The starting design is a 75-residue helical minibinder that sits against a DUF1436 domain-containing protein from Pseudomonadota.

Target sequence: MKKPSATATVDFNGDFYRIITMSQGMMSYAEPSVEPSYLDPQVDDDLLGRALREALAKSRQVSVEDFQKIFQSGVVQKLGKEREALAMEKYGYKTRRAMLKKMDTCSVSVVDNQIEIQPTHQKSLDGWTVTTDEGPFPLYVPGTATDVELGAALREGFKRCTSAIR

Starting binder sequence: MKFSNQEIQQYLTRVDLTKIFNDVVEKGKKGLSDEEIEKLVDKYGEKYKDNEDPKEAAVSFVELVVEYLRELRKQ

Computed backbone of the complex, before any changes:
């Protein structure tokens, strides 16, 4: 299938939305140069959509050589651990379970000026997957959509998320 | 069943993906026989044997990196 031109991951657990810019090399990876965006659950659709569009705009496509350097440096792994700890500190979680138990995740990707929002199924405390034949099913939004339309679509994506543990 | 690349990344706080990547890439410089791949899978399956999901993420990542290296050689 065609490679996305941009990707992002969005998490929502009732206490925050978190938007993480993803870049593409051998695989998708959290962009070390872009800080995650945290938004209040009550943020309106246009601000949510704008934050998502801004995160997608920072997504990179990197060469084979650059991907190997980035991944071999350990920076993706280190920042992932640091960002988890920082999120728990920022919102006052004493355990990973407190942060993750109610967390839903959507993957967002751009292909041919079409934005795909893929909701997921939480199969375990820290594992999210896609069940292709039984859902959750993706939404598609044109790249020319307004920020309000994009934010509303993202909220709809989260309504489609499911969980085995709640 | 094998984890997708999205599923593998969810375990980066519990699985040393950097070490796995480096190990597979280094051994791949000499070419990867089926026997070498099996040794890598066994190594990381044993290292993460205490928890099923981290173990599956580790083994799946070994296989993902091997597949990546093989695709590079076809070019």
């Amino acid at each position: 299938m065609k490679k996305p031109s941009a990707t992002a991951t969005v998490d929502f657990n009732g206490d925050f939305y978190r938007i993480i810019t993803m870049s593409q090399g051998m695989m998708s990876y959290a962009e070390p140069s872009v800080e995650p965006s945290y938004l209040d659950p009550q943020v309106d659709d246009d601000l949510l959509g704008r934050a998502l569009r801004e995160a997608l705009a920072k997504s990179r496509q990197v060469s084979v050589e650059d991907f190997q350097k980035i991944f071999q440096s350990g920076v993706v792994q280190k920042l992932g651990k640091e960002r988890e700890a920082l999120a728990m500190e920022k919102y006052g979680y004493k355990t990973r379970r407190a942060m993750l138990k109610k967390m839903d995740t959507c993957s967002v990707s751009v292909v041919d000026n079409q934005i795909e929002i893929q909701p997921t199924h939480q199969k375990s405390l820290d594992g999210w997957t896609v069940t292709t034949d039984e859902g959750p099913f993706p939404l598609y939004v044109p790249g020319t959509a307004t920020d309000v339309e994009l934010g509303a679509a993202l909220r709809e994506g989260f309504k489609r998320c499911t969980s085995a543990i709640r | 069943m094998k984890f997708s690349n999205q599923e593998i990344q969810q375990y980066l706080t519990r699985v040393d993906l950097t070490k796995i990547f480096n190990d597979v890439v280094e051994k791949g410089k000499k070419g990867l026989s089926d026997e070498e791949i099996e040794k890598l899978v066994d190594k990381y399956g044993e290292k993460y044997k205490d928890n099923e999901d981290p173990k599956e993420a580790a083994v799946s990542f070994v296989e993902l990196v091997v597949e990546y290296l093989r695709e590079l050689r076809k070019q």

The binder's helix 1 lies along the target's strands, near K123, W128 and T129. The following loop and the start of helix 2 hydrogen-bond through their backbone to target Q77. Binder F21 rests among target F67, Q68, F71 and Q72, while helix 4 covers target M26, M27 and V64. All structures and binding changes described here come from computer prediction, not from experiments. Substitutions always refer to the binder, and each variant is made from, and compared with, the best design so far.

What does Y11K + L12I + T13G do? Y11 grazes target D126, L12 lies against target G80 and bonds through its backbone to Q77, and T13 rests on target K81 and E84.

Result: The variant ranks far lower, so the starting design stays. K11 forms a salt bridge with target D126, but I12 and G13 make only slight contact, and binder Q10 loses its hydrogen bond to target W128. The new charge pair probably cannot make up for a loosened loop.

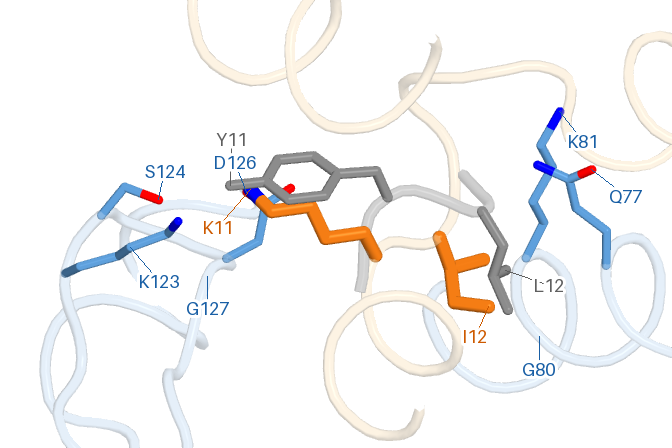
Y11K and L12I near target Q77, G80 and D126, with old side chains in gray, new ones in orange and target residues in blue. Only one of the repeated predictions is pictured each time, with dashes for its possible hydrogen bonds; the text goes by what most predictions agree on, which may be fewer bonds.

How does S4T + D53E + Y68W fare? S4 has no consistent contact, D53 just reaches target S124, and Y68 rests on target M26.

Result: It is predicted to bind better and becomes the best design so far. W68 spans target M26, V64 and F67, E53 hydrogen-bonds to target S124 despite the nearby negative charge of D126, and T4 stays uninvolved. The broader ring on a hydrophobic patch and the longer acidic side chain may both help, but their effects cannot be separated.

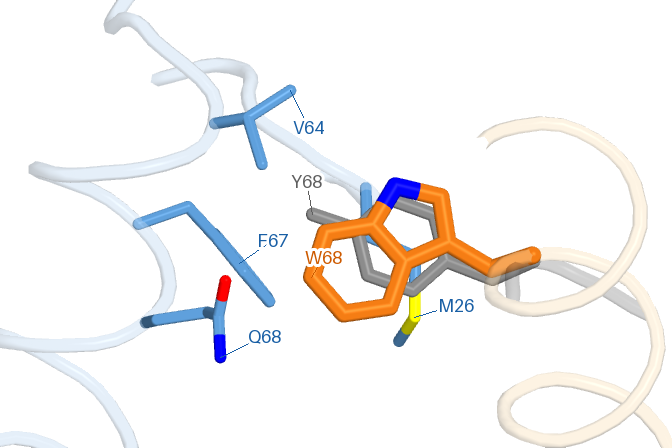
Y68W beside target M26, V64, F67 and Q68.

What follows from Q10L + L12Y + V25S + E53T? Q10 hydrogen-bonds to the backbone of target W128, L12 meets target Q77 and G80, V25 brushes target Q68 and Q72, and E53 bonds to target S124.

Result: This variant comes out far behind in the prediction. L10 still touches target W128, but its side chain cannot hydrogen-bond, and T53 hardly reaches target S124. Y12 keeps the backbone bond and leans on target V76, while S25 has no lasting contact. The lost polar bonds are a plausible cause.

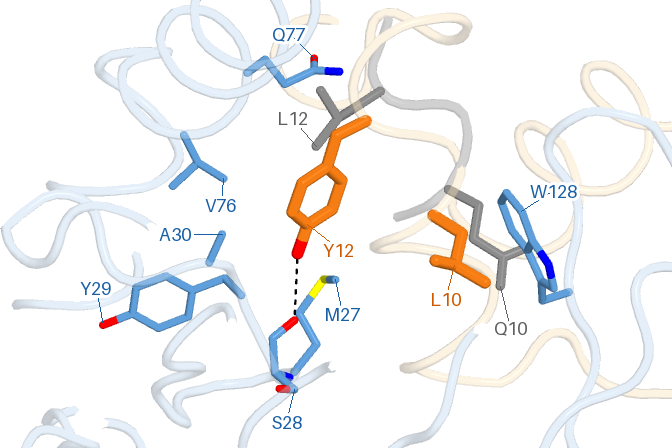
L12Y and Q10L with target V76, Q77 and W128.

Where does N5E + Q6F + V65T + L72I rank? N5 lies on target M27, Q6 now only skims target S107, and V65 and L72 rest on target M26 and V64, respectively.

Result: It ranks higher, and all four substitutions are carried forward. E5 adds hydrogen bonds to target Q24 and the S28 backbone, and F6 settles against target S107, T120 and W128. T65 and I72 keep their predecessors' partners. The gains on helix 1 probably outweigh binder Q9 losing its own bond to target S28, though no substitution is tested alone.

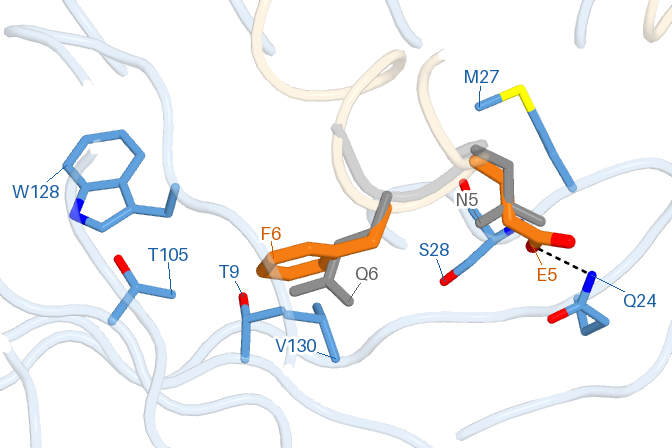
Q6F and N5E with target Q24, M27, S28 and W128.

What happens with E5N + Q10N + T18S? E5 bonds to target Q24 and S28, Q10 to target W128, and T18 to target Q77 while also touching G74.

Result: A much weaker binder is expected. The variant cannot be placed reliably, so there are no contacts to explain why. Each side chain loses a carbon, and the reach of these polar groups may matter.

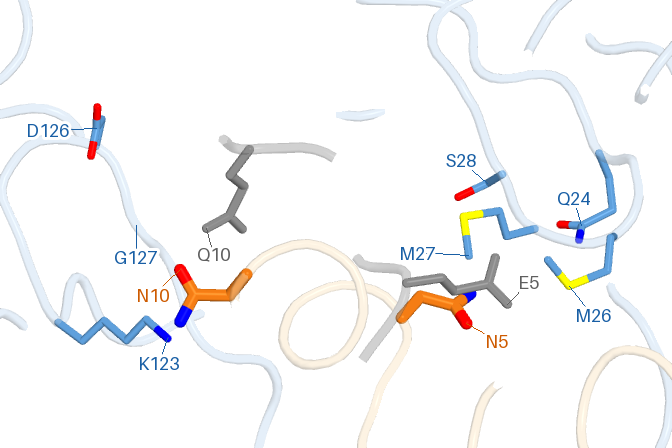
E5N and Q10N near target Q24, S28 and G127.

How does V15T + N22F + I72L compare? The backbone of V15 bonds to target Q77, N22 lies against target Q72, and I72 against target V64.

Result: It is far inferior by the score, and its position on the target is uncertain. Earlier designs docked with L72, so suspicion falls more on the other two substitutions.

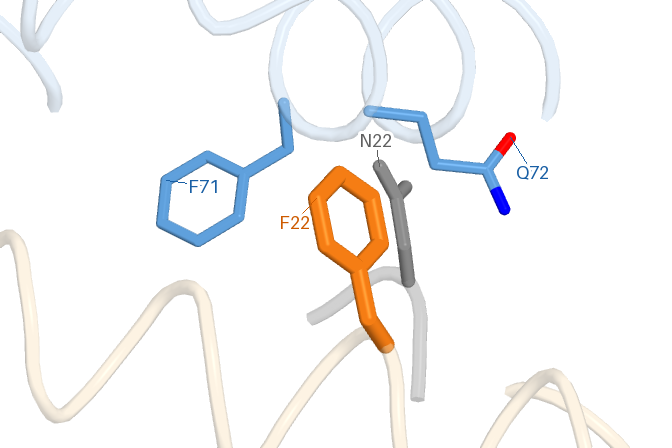
N22F beside target F71 and Q72.

What is the effect of I8F + L12K + N22L? I8 rests on target M27, L12 meets target Q77 and G80, and N22 touches target Q72.

Result: Predicted binding is much worse. The binder shifts, placing F8 on target S107, T120 and W128, where binder F6 sat. The K12 backbone bonds to target R96 and L22 stays on target Q72, but binder E5 loses its contacts. Helix 1 seems to have slipped out of register.

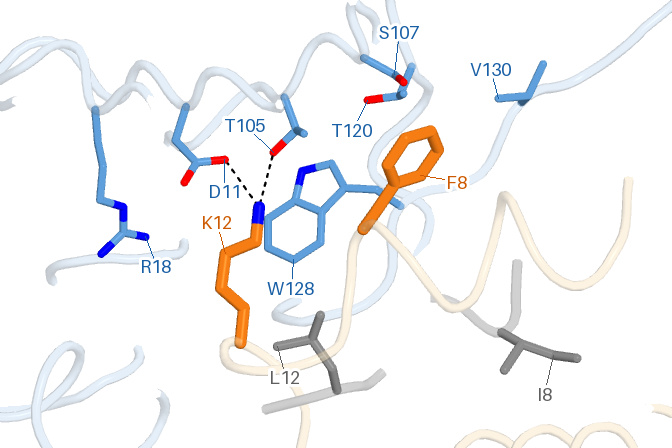
L12K and I8F in superimposed binders, with target S107, T120 and W128.

What does E7Y + D16S + T65L bring? E7 forms a salt bridge with target K123 and a hydrogen bond with T129, D16 grazes target Q77, and T65 touches target M26.

Result: The variant ranks far lower. Y7 lies on target T129 with neither polar interaction, L65 loses steady contact, and S16 remains marginal. Removing the negative partner of the target's lysine probably contributes, as may the thinner packing around target M26 and M27.

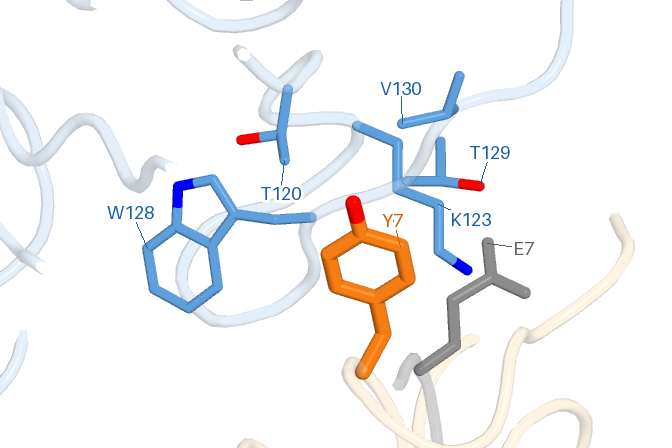
E7Y near target K123, W128 and T129.

How does the prediction respond to F6Q + T13G + L17Y + P54L? F6 sits on target S107, T120 and W128, T13 touches target K81, the L17 backbone bonds to target Q77, and P54 has no regular partner.

Result: The variant comes out behind. Q6 and G13 make only glancing contact, Y17 keeps the backbone bond and leans on target Q77, and L54 stays off the interface. This fits a useful role for the F6 ring, although a more flexible loop with glycine could also be responsible.

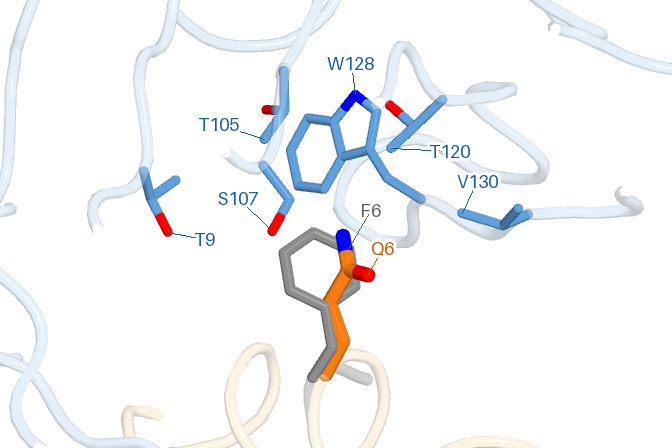
F6Q with target S107, T120 and W128.

What comes of L17P + F21H + E53Q? L17 bonds through its backbone to target Q77, F21 nestles among target M26, F67, Q68, F71 and Q72, and E53 bonds to target S124.

Result: It is predicted to bind worse. H21 retains only target F67 and Q68, and Q53 loses the hydrogen bond. P17 touches target F71 and Q77, but proline has no backbone NH to donate. The smaller, more polar histidine probably suits the largely hydrophobic patch less well.

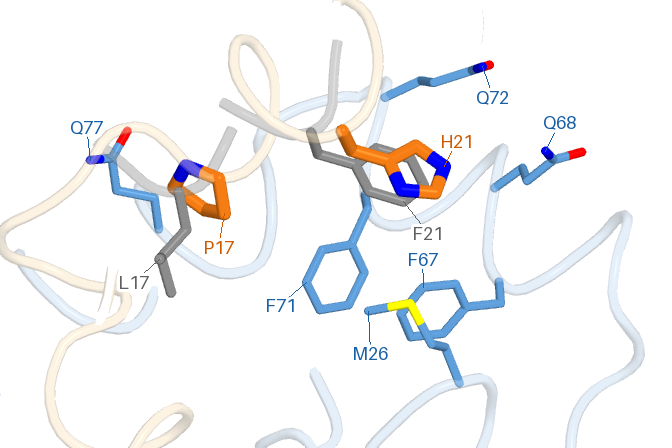
F21H and L17P with target F67, Q68, F71 and Q77.

Where does F6W + E7D + I72Y land? F6 contacts target S107, T120 and W128, E7 pairs with target K123 and T129, and I72 touches target V64.

Result: It lands far behind in the prediction, with the binder displaced. W6 lies on target T9, T105 and S107, D7 keeps the bond to target T129 without the salt bridge, and Y72 stays on target V64. Size may matter even within a chemical class, with tryptophan too bulky here or aspartate too short.

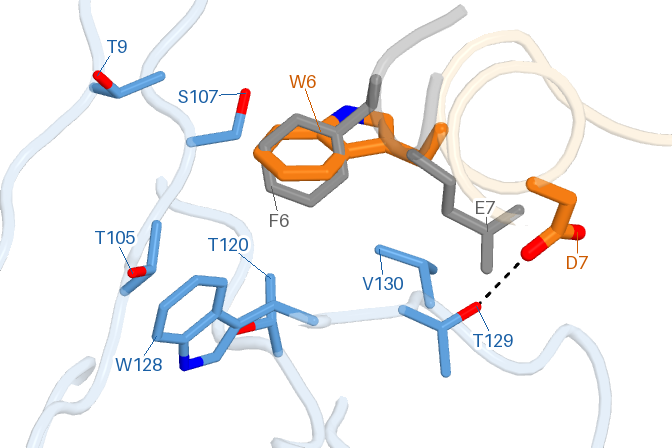
F6W and E7D with target T9, T105, S107 and T129.

What does Q10F + Y11H + T13K + L64A change? Q10 bonds to target W128, Y11 skims the target around D126, T13 touches target K81, and L64 covers target M26 and M27.

Result: The variant is expected to be a far weaker binder. It shifts, leaving F10, H11 and K13 without stable contacts and A64 scarcely reaching target M26. Losing a hydrogen bond and hydrophobic bulk together may loosen both helix 1 and helix 4.

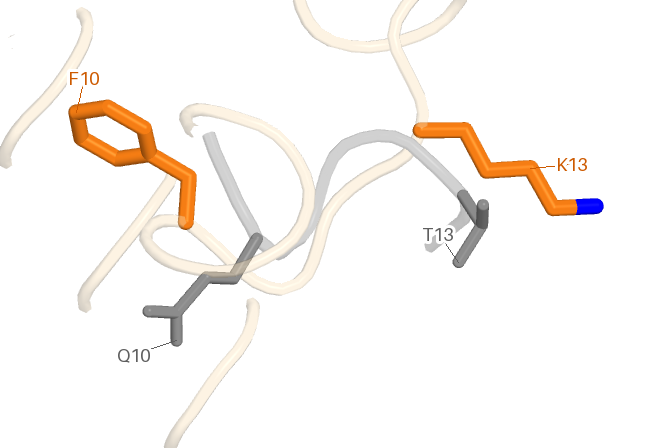
Q10F and T13K in superimposed binders, with no target residue near enough to draw.

How does F6G + I8H + F21M + T65M perform? F6 lies by target W128, I8 on target M27, F21 in the patch around target F67 and F71, and T65 on target M26.

Result: By the score it is far inferior, and it docks in a different way. M21 and M65 still find the hydrophobic patch, but G6 and H8 hold on to nothing consistently. Stripping nonpolar side chains from helix 1 plausibly unseats it.

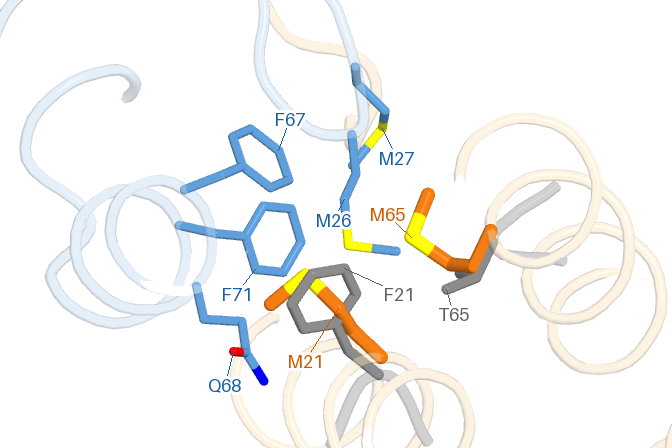
F21M and T65M in superimposed binders, with target M26, M27, F67 and F71.

What about E7Y + I8K + L12K + L64M? E7 pairs with target K123, I8 touches target M27, L12 meets target Q77 and G80, and L64 covers target M26 and M27.

Result: It ranks much lower. The binder moves, and K12 forms a salt bridge with target D11 while lying on W128 and near the positive R18. Binder Y7, K8 and M64 have no steady partners. One new charge pair apparently cannot replace the original pairing and packing.

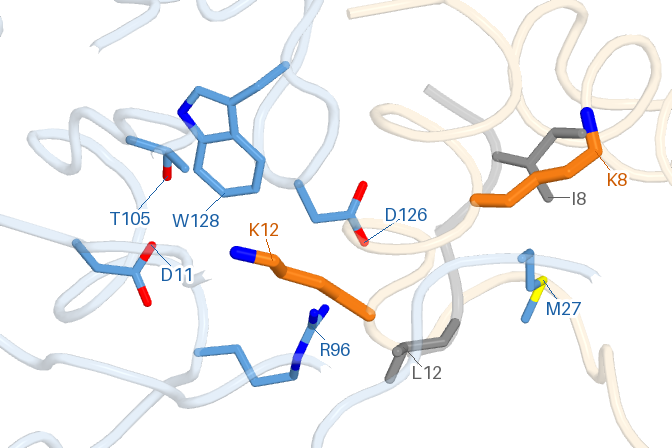
L12K and I8K in superimposed binders, with target D11, M27 and W128.

What is predicted for Q10F + T18N + N22F? Q10 bonds to target W128, T18 engages target G74 and Q77, and N22 rests on target Q72.

Result: Much worse binding is predicted, with no dependable placement from which to read contacts. Phenylalanine cannot make the side-chain hydrogen bond of Q10, which is one possible cause.

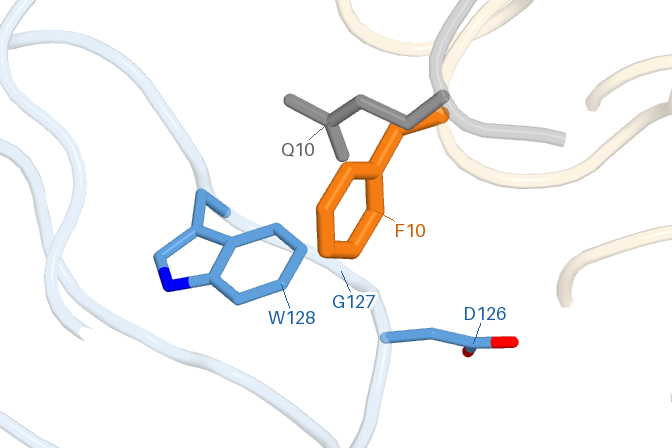
Q10F in superimposed binders, near target D126, G127 and W128.

How does F6L + Q10M + L17A turn out? F6 and Q10 both lie against target W128, Q10 also bonds to its backbone, and the L17 backbone bonds to target Q77.

Result: It falls far behind in the prediction. The docking is too uncertain to show why, though giving up both the aromatic ring and the amide beside target W128 may be costly.

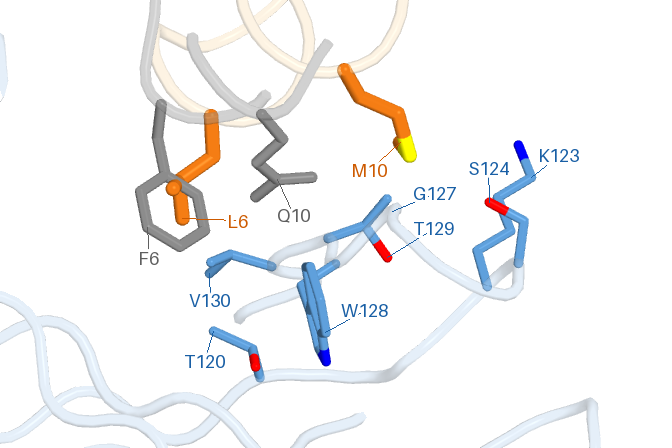
F6L and Q10M near target T120, G127 and W128.

What happens under T13N + R14K + V15Q + T65K? T13 touches target K81, R14 forms a salt bridge with target D126 near R96, the V15 backbone bonds to target Q77, and T65 rests on target M26.

Result: This variant also ranks far lower and has no trustworthy docked structure. Rewriting the loop may alter its shape, and lysine may be ill suited beside the target's methionine, but no contacts confirm either idea.

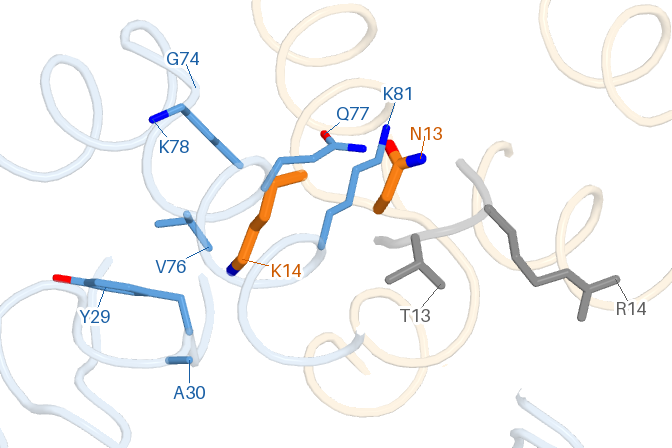
R14K and T13N in superimposed binders, near target Q77 and K81.

How does T13Y + F21I + W68I fare? T13 touches target K81, while F21 and W68 share target M26, F67 and Q68, extending to F71 and V64, respectively.

Result: It is expected to bind much more weakly. I21 loses target M26 and Q72, and I68 keeps only target M26. Y13 bonds to the backbone of target G80 and K81, but binder L12 loses its hold on target Q77 and G80, and binder E7 its salt bridge. Reduced aromatic coverage and a disturbed loop may both contribute.

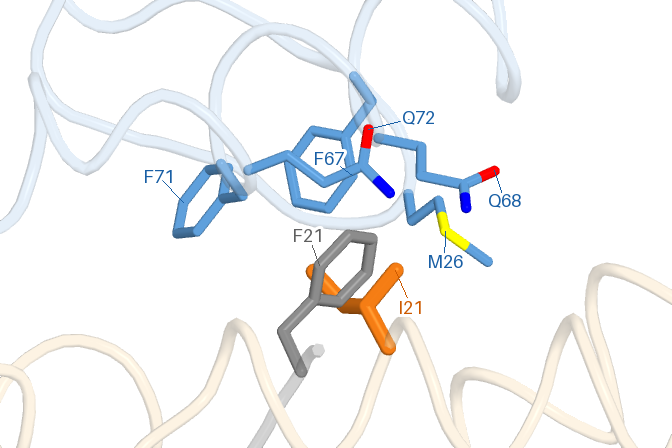
F21I with target M26, F67, Q68, F71 and Q72.

The best design overall is the fourth variant, carrying S4T + N5E + Q6F + D53E + V65T + Y68W + L72I. It ranks higher than the start, and its interface is predicted with confidence.

Final binder sequence: MKFTEFEIQQYLTRVDLTKIFNDVVEKGKKGLSDEEIEKLVDKYGEKYKDNEEPKEAAVSFVELTVEWLREIRKQ

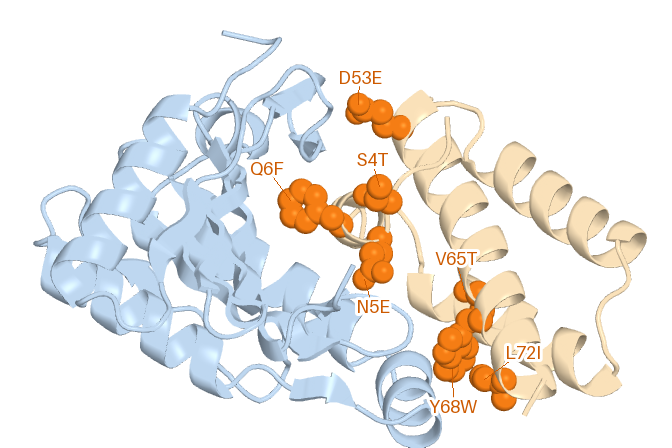
The whole final complex, with the target in pale blue, the binder in pale orange and side chains that differ from the start as orange spheres.

Because substitutions always came in groups, the preferences at single positions are inferences. Along the target's strands, the predictions favor a helix 1 that combines packing with polar side chains of sufficient reach: E5 for target Q24 and S28, F6 for target S107, T120 and W128, E7 for target K123, I8 for target M27, and Q10 for the backbone of target W128. They also favor keeping the binder's L12 to T18 stretch, whose backbone holds target Q77, and a glutamate at binder position 53 to reach target S124.

Over the hydrophobic surface of target M26, M27, V64, F67 and F71, the favored binder places large aromatic rings at positions 21 and 68, supported by F61, L64, T65 and I72. The predictions argue against shrinking those rings, shortening the polar side chains of helix 1 or making them nonpolar, and gaining a salt bridge at the expense of the loop's existing contacts.